# Fitting a minibinder to a Mesonia response regulator

The binder covers a largely hydrophobic surface on a response regulator from Mesonia, formed by a helix face and neighbouring loops, with charged residues at its rim.

Target sequence: MEVCIIDDDKIYQFLLRKTINIVNPEITVNSYFNGLEAITAFEKIDSCCDVILLDLNMPKMDGWEFIKEYQKLKNKAQPFPQIYISTSSIAEEDKIRALSFQNIIKGYLTKPITIQVIKKIIS

Starting binder, 68 residues: QSKAETLEEVYDSGDAEALEKYAEKLYEESIGNPSKRQIFRWFLELIQYDFDDPEVMKVVIKSLKRLQ

Co-folded model of the target and the binder:
Amino acid sequence: MEVCIIDDDKIYQFLLRKTINIVNPEITVNSYFNGLEAITAFEKIDSCCDVILLDLNMPKMDGWEFIKEYQKLKNKAQPFPQIYISTSSIAEEDKIRALSFQNIIKGYLTKPITIQVIKKIIS
Amino acid sequence: QSKAETLEEVYDSGDAEALEKYAEKLYEESIGNPSKRQIFRWFLELIQYDFDDPEVMKVVIKSLKRLQ
């Protein structure tokens, strides 16, 4: 199983990688620090993410833009990854926008993402 | 001093003194900032899972008292 973390916060990235490792050390974790970095990498190689933990507020390419660009990729992961939106708080506007992506977004996770939440996602 | 170690370097070292210095940094950043307070707590919780070193546990205990 491969988990991809797309989030511009380096401390959060590290703590989340460690949390996933505690739950299952055999999981491969790939980190991308904004949506553009992730899309650029995925264009060069086949995407293999089983789960995407996606932040909304990122420089260069935010989380909503990432989802739109990911859908355009010719070499998307098969089966399609389980995309979770991770955010510090879920604004009403974000919930409304999420309805247009409801067939793509598996769920919403409030930061910080705990061990118990990670267990549910990767089980 | 201006050559600050990354969180990964400090954490992977397992050195109690390095971990204490980083915990101090996170504590100072947490003052008046609820989100950074949760990051500080999360860091301490992970150390408890990953380390079985009495000197590291002293750092955790000291740091947890600061959260009170």

Initially, the binder's first helix lies against target I11, F14, L15 and K18. Its third helix sets W42 among target Y12, L15, L16 and P112, and extends toward target I22 and I115.

All structures and outcomes here are computed predictions, unconfirmed by experiment. Each mutant is compared with the parent, the best design so far.

## 1. K36R and Q48A

Problem: What happens when K36R and Q48A replace two third-helix residues that lack steady target contacts?

Solution: The mutant ranks higher and becomes the parent. R36 forms a salt bridge with target D9, and binder I39 gains contact with target Y12. A48 stays out of the interface, so arginine's longer reach is the likelier cause, though neither substitution is tested alone.

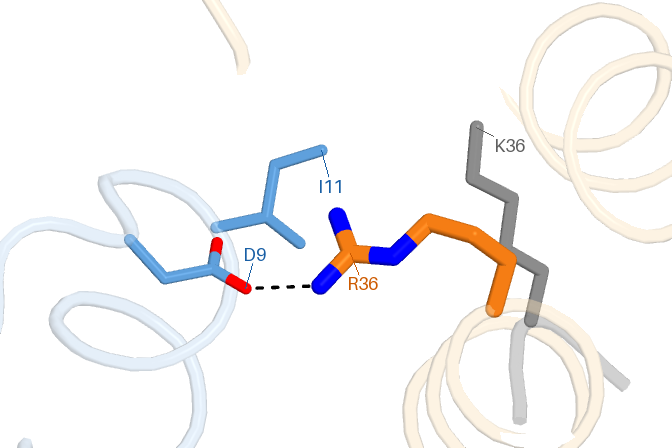
K36R near target D9 and I11, with the old side chain gray, the new one orange and target residues blue. These views use one predicted model apiece and draw its polar contacts as dashes; the discussion ignores those that don't recur across predictions.

## 2. E29I and W42R

Problem: How do E29I in the second helix and W42R in the third fare?

Solution: They rank far lower, and the binder cannot be placed reliably. E29 only grazes target I11, whereas W42 fills a hydrophobic site and hydrogen-bonds to target T19. Burying a charge there is probably costly.

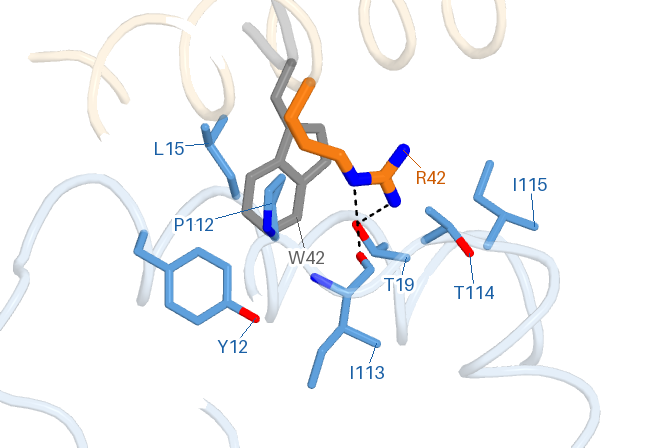
W42R among target Y12, L15, T19 and P112.

## 3. D12E and Q38S

Problem: D12E lengthens an acid and Q38S shortens a polar side chain. What follows?

Solution: The ranking is about level, so the parent stays. E12 preserves the salt bridge to target K18. S38 only brushes target K111 and P112, suggesting that Q38's packing against P112 matters little.

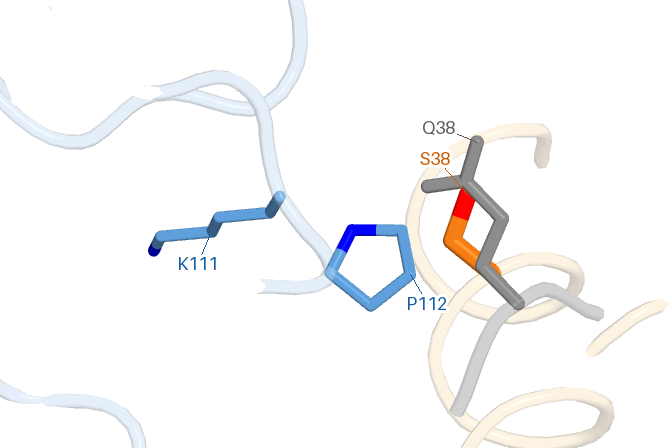
Q38S beside target K111 and P112.

## 4. D12Y and Y49F

Problem: What comes of adding a ring with D12Y and removing a hydroxyl with Y49F?

Solution: The rank hardly moves, and neither is kept. Binder position 12 trades its bridge to target K18 for contact with target F14, while binder D50 pairs with K18, perhaps compensating. F49 meets target I22 as tyrosine does.

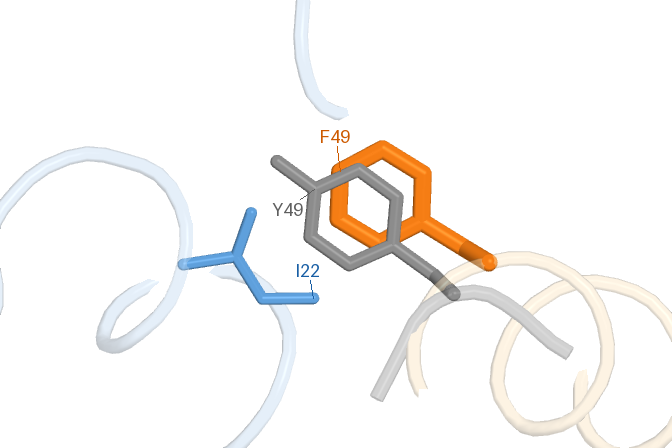
Y49F beside target I22.

## 5. Y22K and I39V

Problem: Where do second-helix Y22K and third-helix I39V leave the design?

Solution: It ranks lower. The smaller V39 retains target I11 and Y12 but loses L15, and K22 lacks tyrosine's faint touch on target I11. Thinner hydrophobic cover may be responsible, although binder W42 gains target I113.

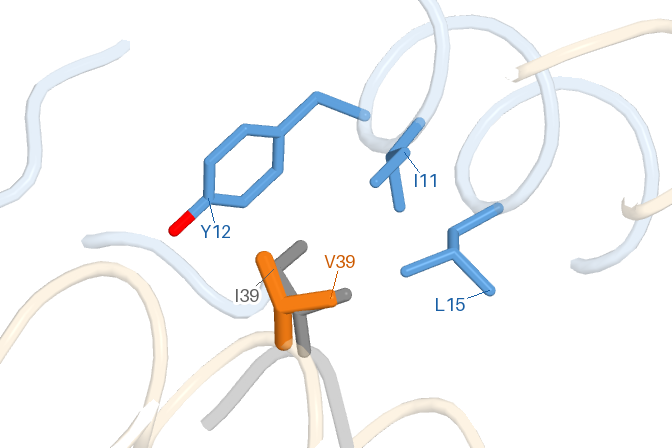
I39V with target I11, Y12 and L15.

## 6. W42Y and Y49I

Problem: W42Y and Y49I shrink two aromatic residues on the third helix. What is the effect?

Solution: This mutant ranks higher, and both carry forward. Y42 gives up target L16, keeps the hydrogen bond to T19, and adds others to the backbone of target L15 and I113. Position 49 shifts from target I22 to I115, and binder I39 loses target L15. The Y42 hydroxyl plausibly helps by satisfying polar groups within a greasy site, but I49 may contribute too.

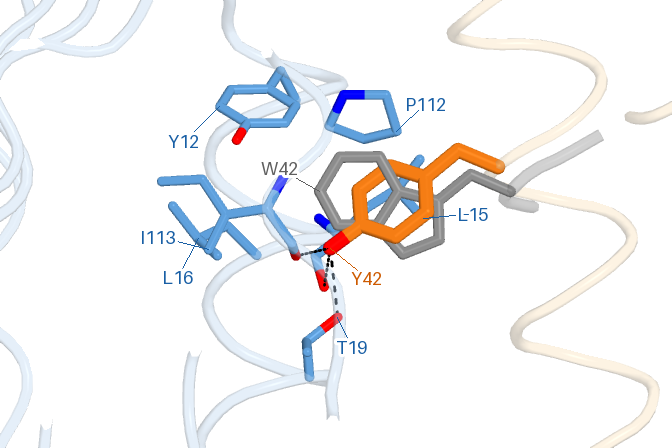
W42Y among target Y12, L15, T19 and I113.

## 7. I39L and Y42W

Problem: What if I39L moves a side-chain branch while Y42W restores tryptophan?

Solution: The pair ranks lower. L39 adds target L15 and W42 adds target L16, but the backbone hydrogen bonds vanish and binder I49 leaves target I115. The added packing apparently cannot cover those losses.

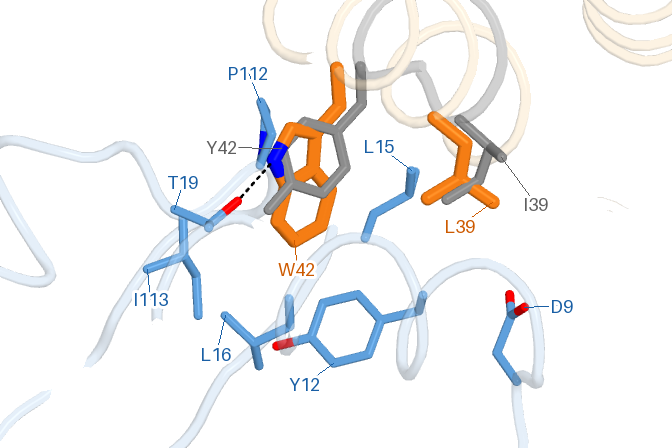
Y42W and I39L near target Y12, L15, L16 and I113.

## 8. F43Y and L46I

Problem: How does the third helix respond to the conservative pair F43Y and L46I?

Solution: The mutant ranks higher and is the new parent. Y43 still rests on target L15, while position 46 moves from L15 to target I22. Binder L7 gains target L15, and binder I49 gains I22. This broader packing may outweigh two losses: binder D12's bridge to target K18 and Y42's bond to the L15 backbone. Neither substitution can be credited alone.

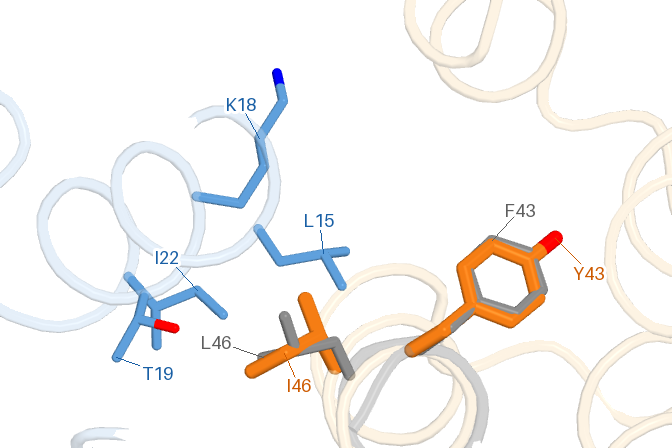
L46I and F43Y along target L15, K18, T19 and I22.

## 9. K3E and Y42W

Problem: K3E reverses a charge near the binder's N-terminus. How does it fare alongside Y42W?

Solution: The result ranks lower. E3 newly touches target I11, but binder L7 and I39 both lose that residue as contacts rearrange. W42 packs like tyrosine yet lacks its bond to the target I113 backbone, which may explain part of the drop.

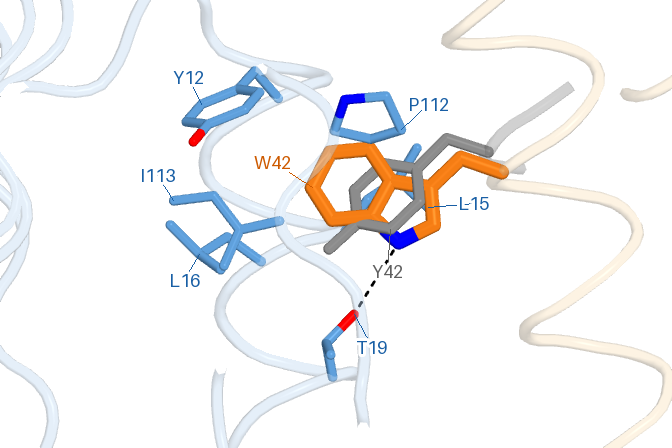
Y42W with target T19, P112 and I113.

## 10. L7V and Y42W

Problem: What happens when first-helix L7V accompanies Y42W?

Solution: This combination ranks far lower. V7 holds target I11 and F14 but no longer reaches L15, and W42 again misses the target I113 backbone. The steeper fall hints that leucine's length matters at position 7.

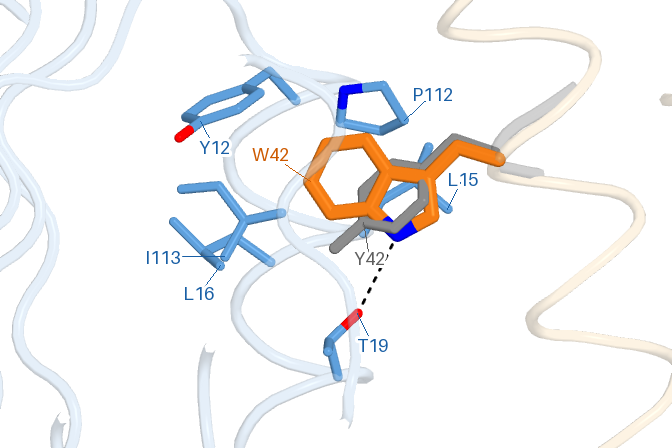
Y42W amid target Y12, L15, L16 and I113.

## 11. R36E and D50T

Problem: R36E and D50T alter charges at opposite ends of the third helix. Where does the mutant land?

Solution: It ranks far lower. The salt bridge to target D9 gives way to two neighbouring acids, which presumably repel. T50 also only skims target I22, where D50 packs, so both substitutions may hurt.

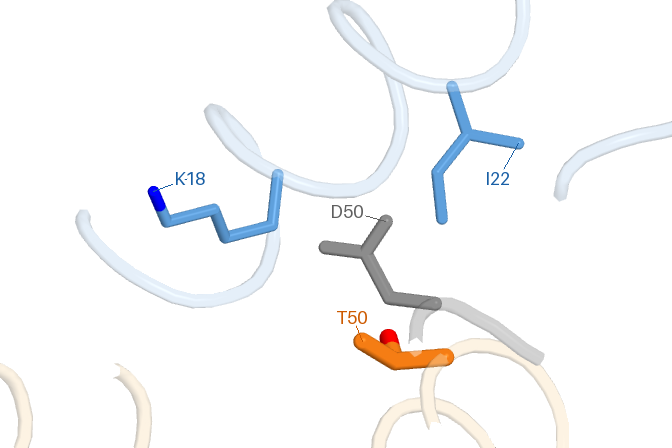
D50T near target K18 and I22.

## 12. Y42W and I46S

Problem: What results from combining Y42W with the small, polar substitution I46S?

Solution: The design ranks far lower. S46 abandons target I22 and scarcely reaches L15, while W42 bonds to neither target T19 nor I113. Binder L7, Y43 and I49 also lose contacts, suggesting that the interface loosens broadly.

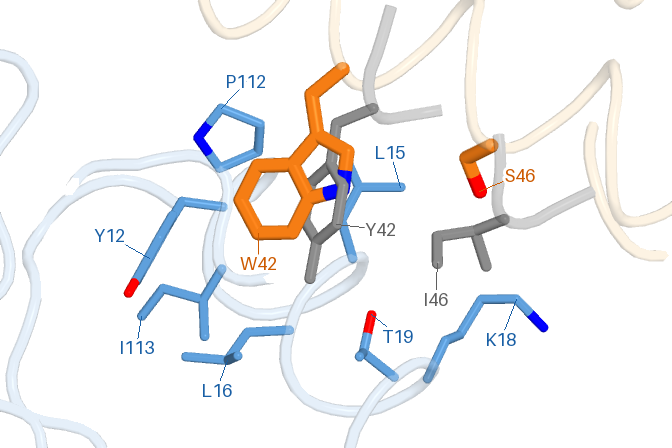
Y42W and I46S near target L15, K18, T19 and I113.

## 13. I39S and Y42W

Problem: And if serine sits two turns earlier, as I39S with Y42W?

Solution: This too ranks far lower. S39 loses isoleucine's packing against target I11 and Y12, binder L7 slips off target I11 and L15, and W42 lacks the backbone bond. Gains elsewhere, including binder D12's bridge to target K18, seem unable to compensate.

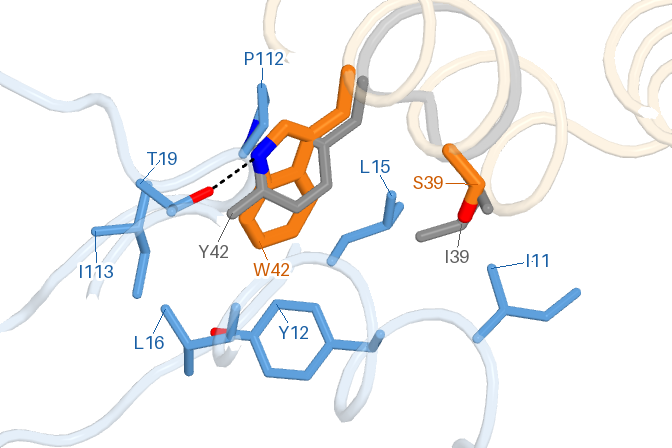
Y42W and I39S near target I11, Y12, L15 and I113.

## 14. E8A and E29Q

Problem: E8A and E29Q each remove a negative charge, from the first and second helices. Does the ranking move?

Solution: It is essentially unchanged, and the parent remains. A8 still lies against target F14, and Q29 still grazes target I11, so neither contact appears to need an acid.

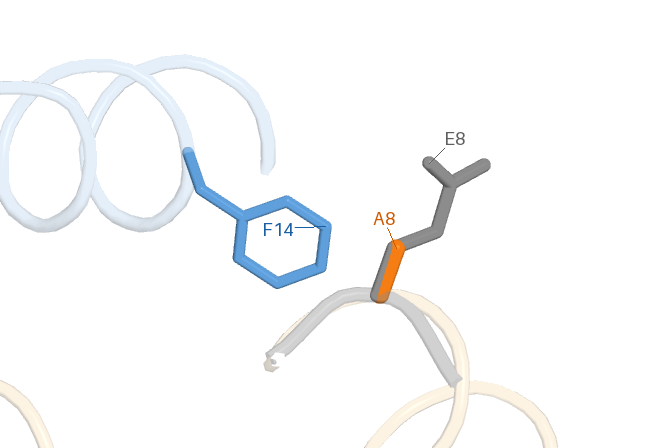
E8A beside target F14.

## 15. A18E and D50F

Problem: What do second-helix A18E and third-helix D50F do together?

Solution: They rank far lower. Binder position 18 has no steady contact either way. F50 loses aspartate's contact with target I22, and binder I49 loses target I22 and I115. The bulky ring may unsettle this end of the helix, though an indirect effect of E18 is possible.

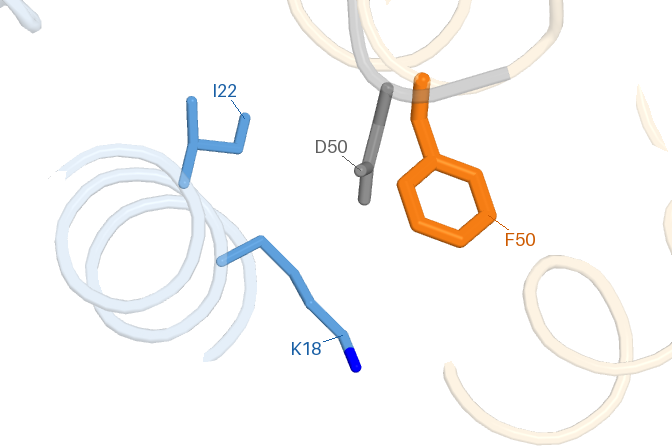
D50F near target K18 and I22.

## 16. I39F and Y43V

Problem: I39F adds a ring, and Y43V removes one a turn away. How does the exchange fare?

Solution: It ranks far lower, with no dependable binding arrangement predicted. Phenylalanine might crowd target I11 and Y12, and valine might uncover target L15, but there are no new contacts to check either idea against.

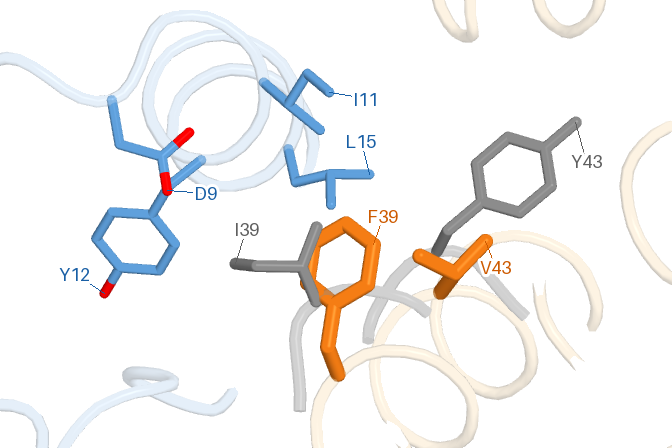
I39F and Y43V with target D9, I11, Y12 and L15.

## 17. Y11F and Y42V

Problem: What follows when Y11F and Y42V replace two of the binder's interface tyrosines?

Solution: The mutant ranks lower. F11 keeps target F14 and K18. V42 retains target L15 and P112 but loses Y12, L16 and its hydrogen bonds, making it the likelier cause. Binder I39, I49 and D50 also shed contacts.

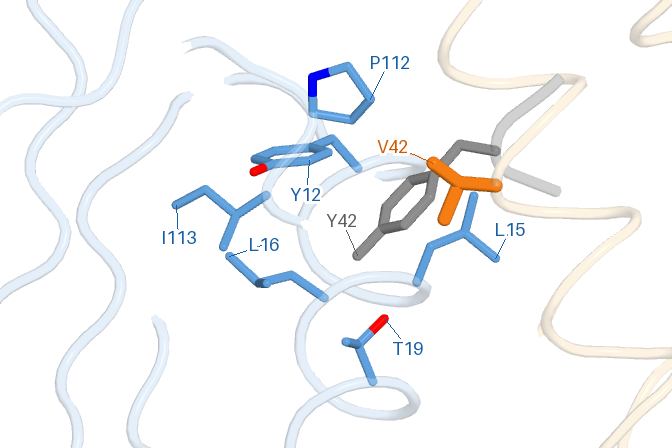
Y42V among target Y12, L15, L16, T19 and P112.

## The resulting design

The best design is mutant 8, which carries K36R, W42Y, F43Y, L46I, Q48A and Y49I. It ranks far higher than the start, and its interface is confidently predicted.

Final sequence: QSKAETLEEVYDSGDAEALEKYAEKLYEESIGNPSRRQIFRYYLEIIAIDFDDPEVMKVVIKSLKRLQ

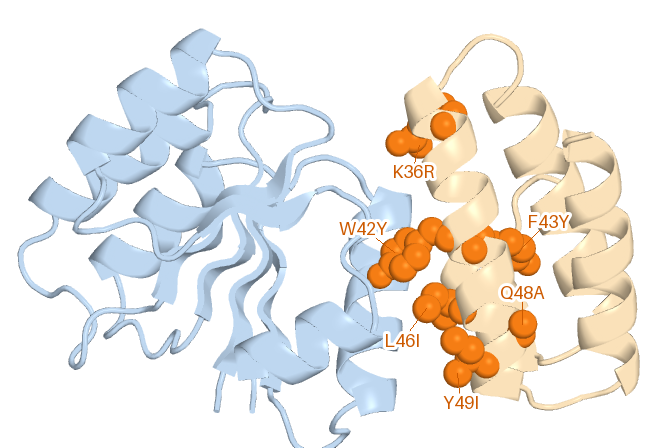
The final complex, with the target pale blue, the binder pale orange and side chains that differ from the start as orange spheres.

## What this target wants

Because substitutions come in pairs, each position's preference is an inference. The predictions favor tyrosine at binder position 42, its ring against target Y12, L15, L16 and P112, with hydrogen bonds to T19 and the I113 backbone. They also favor arginine at 36, opposite target D9.

Around these, they favor well-fitted hydrophobic cover. Binder L7, Y11, I39 and Y43 span the target helix from I11 to K18, while binder I46 and I49, flanked by D50, cover target I22 and I115. Binder positions 8, 12 and 38 appear more tolerant.

The predictions disfavor an acid at 36, arginine, valine or a return to tryptophan at 42, shorter side chains at 7, 39 or 46, phenylalanine at 39, and threonine or phenylalanine at 50.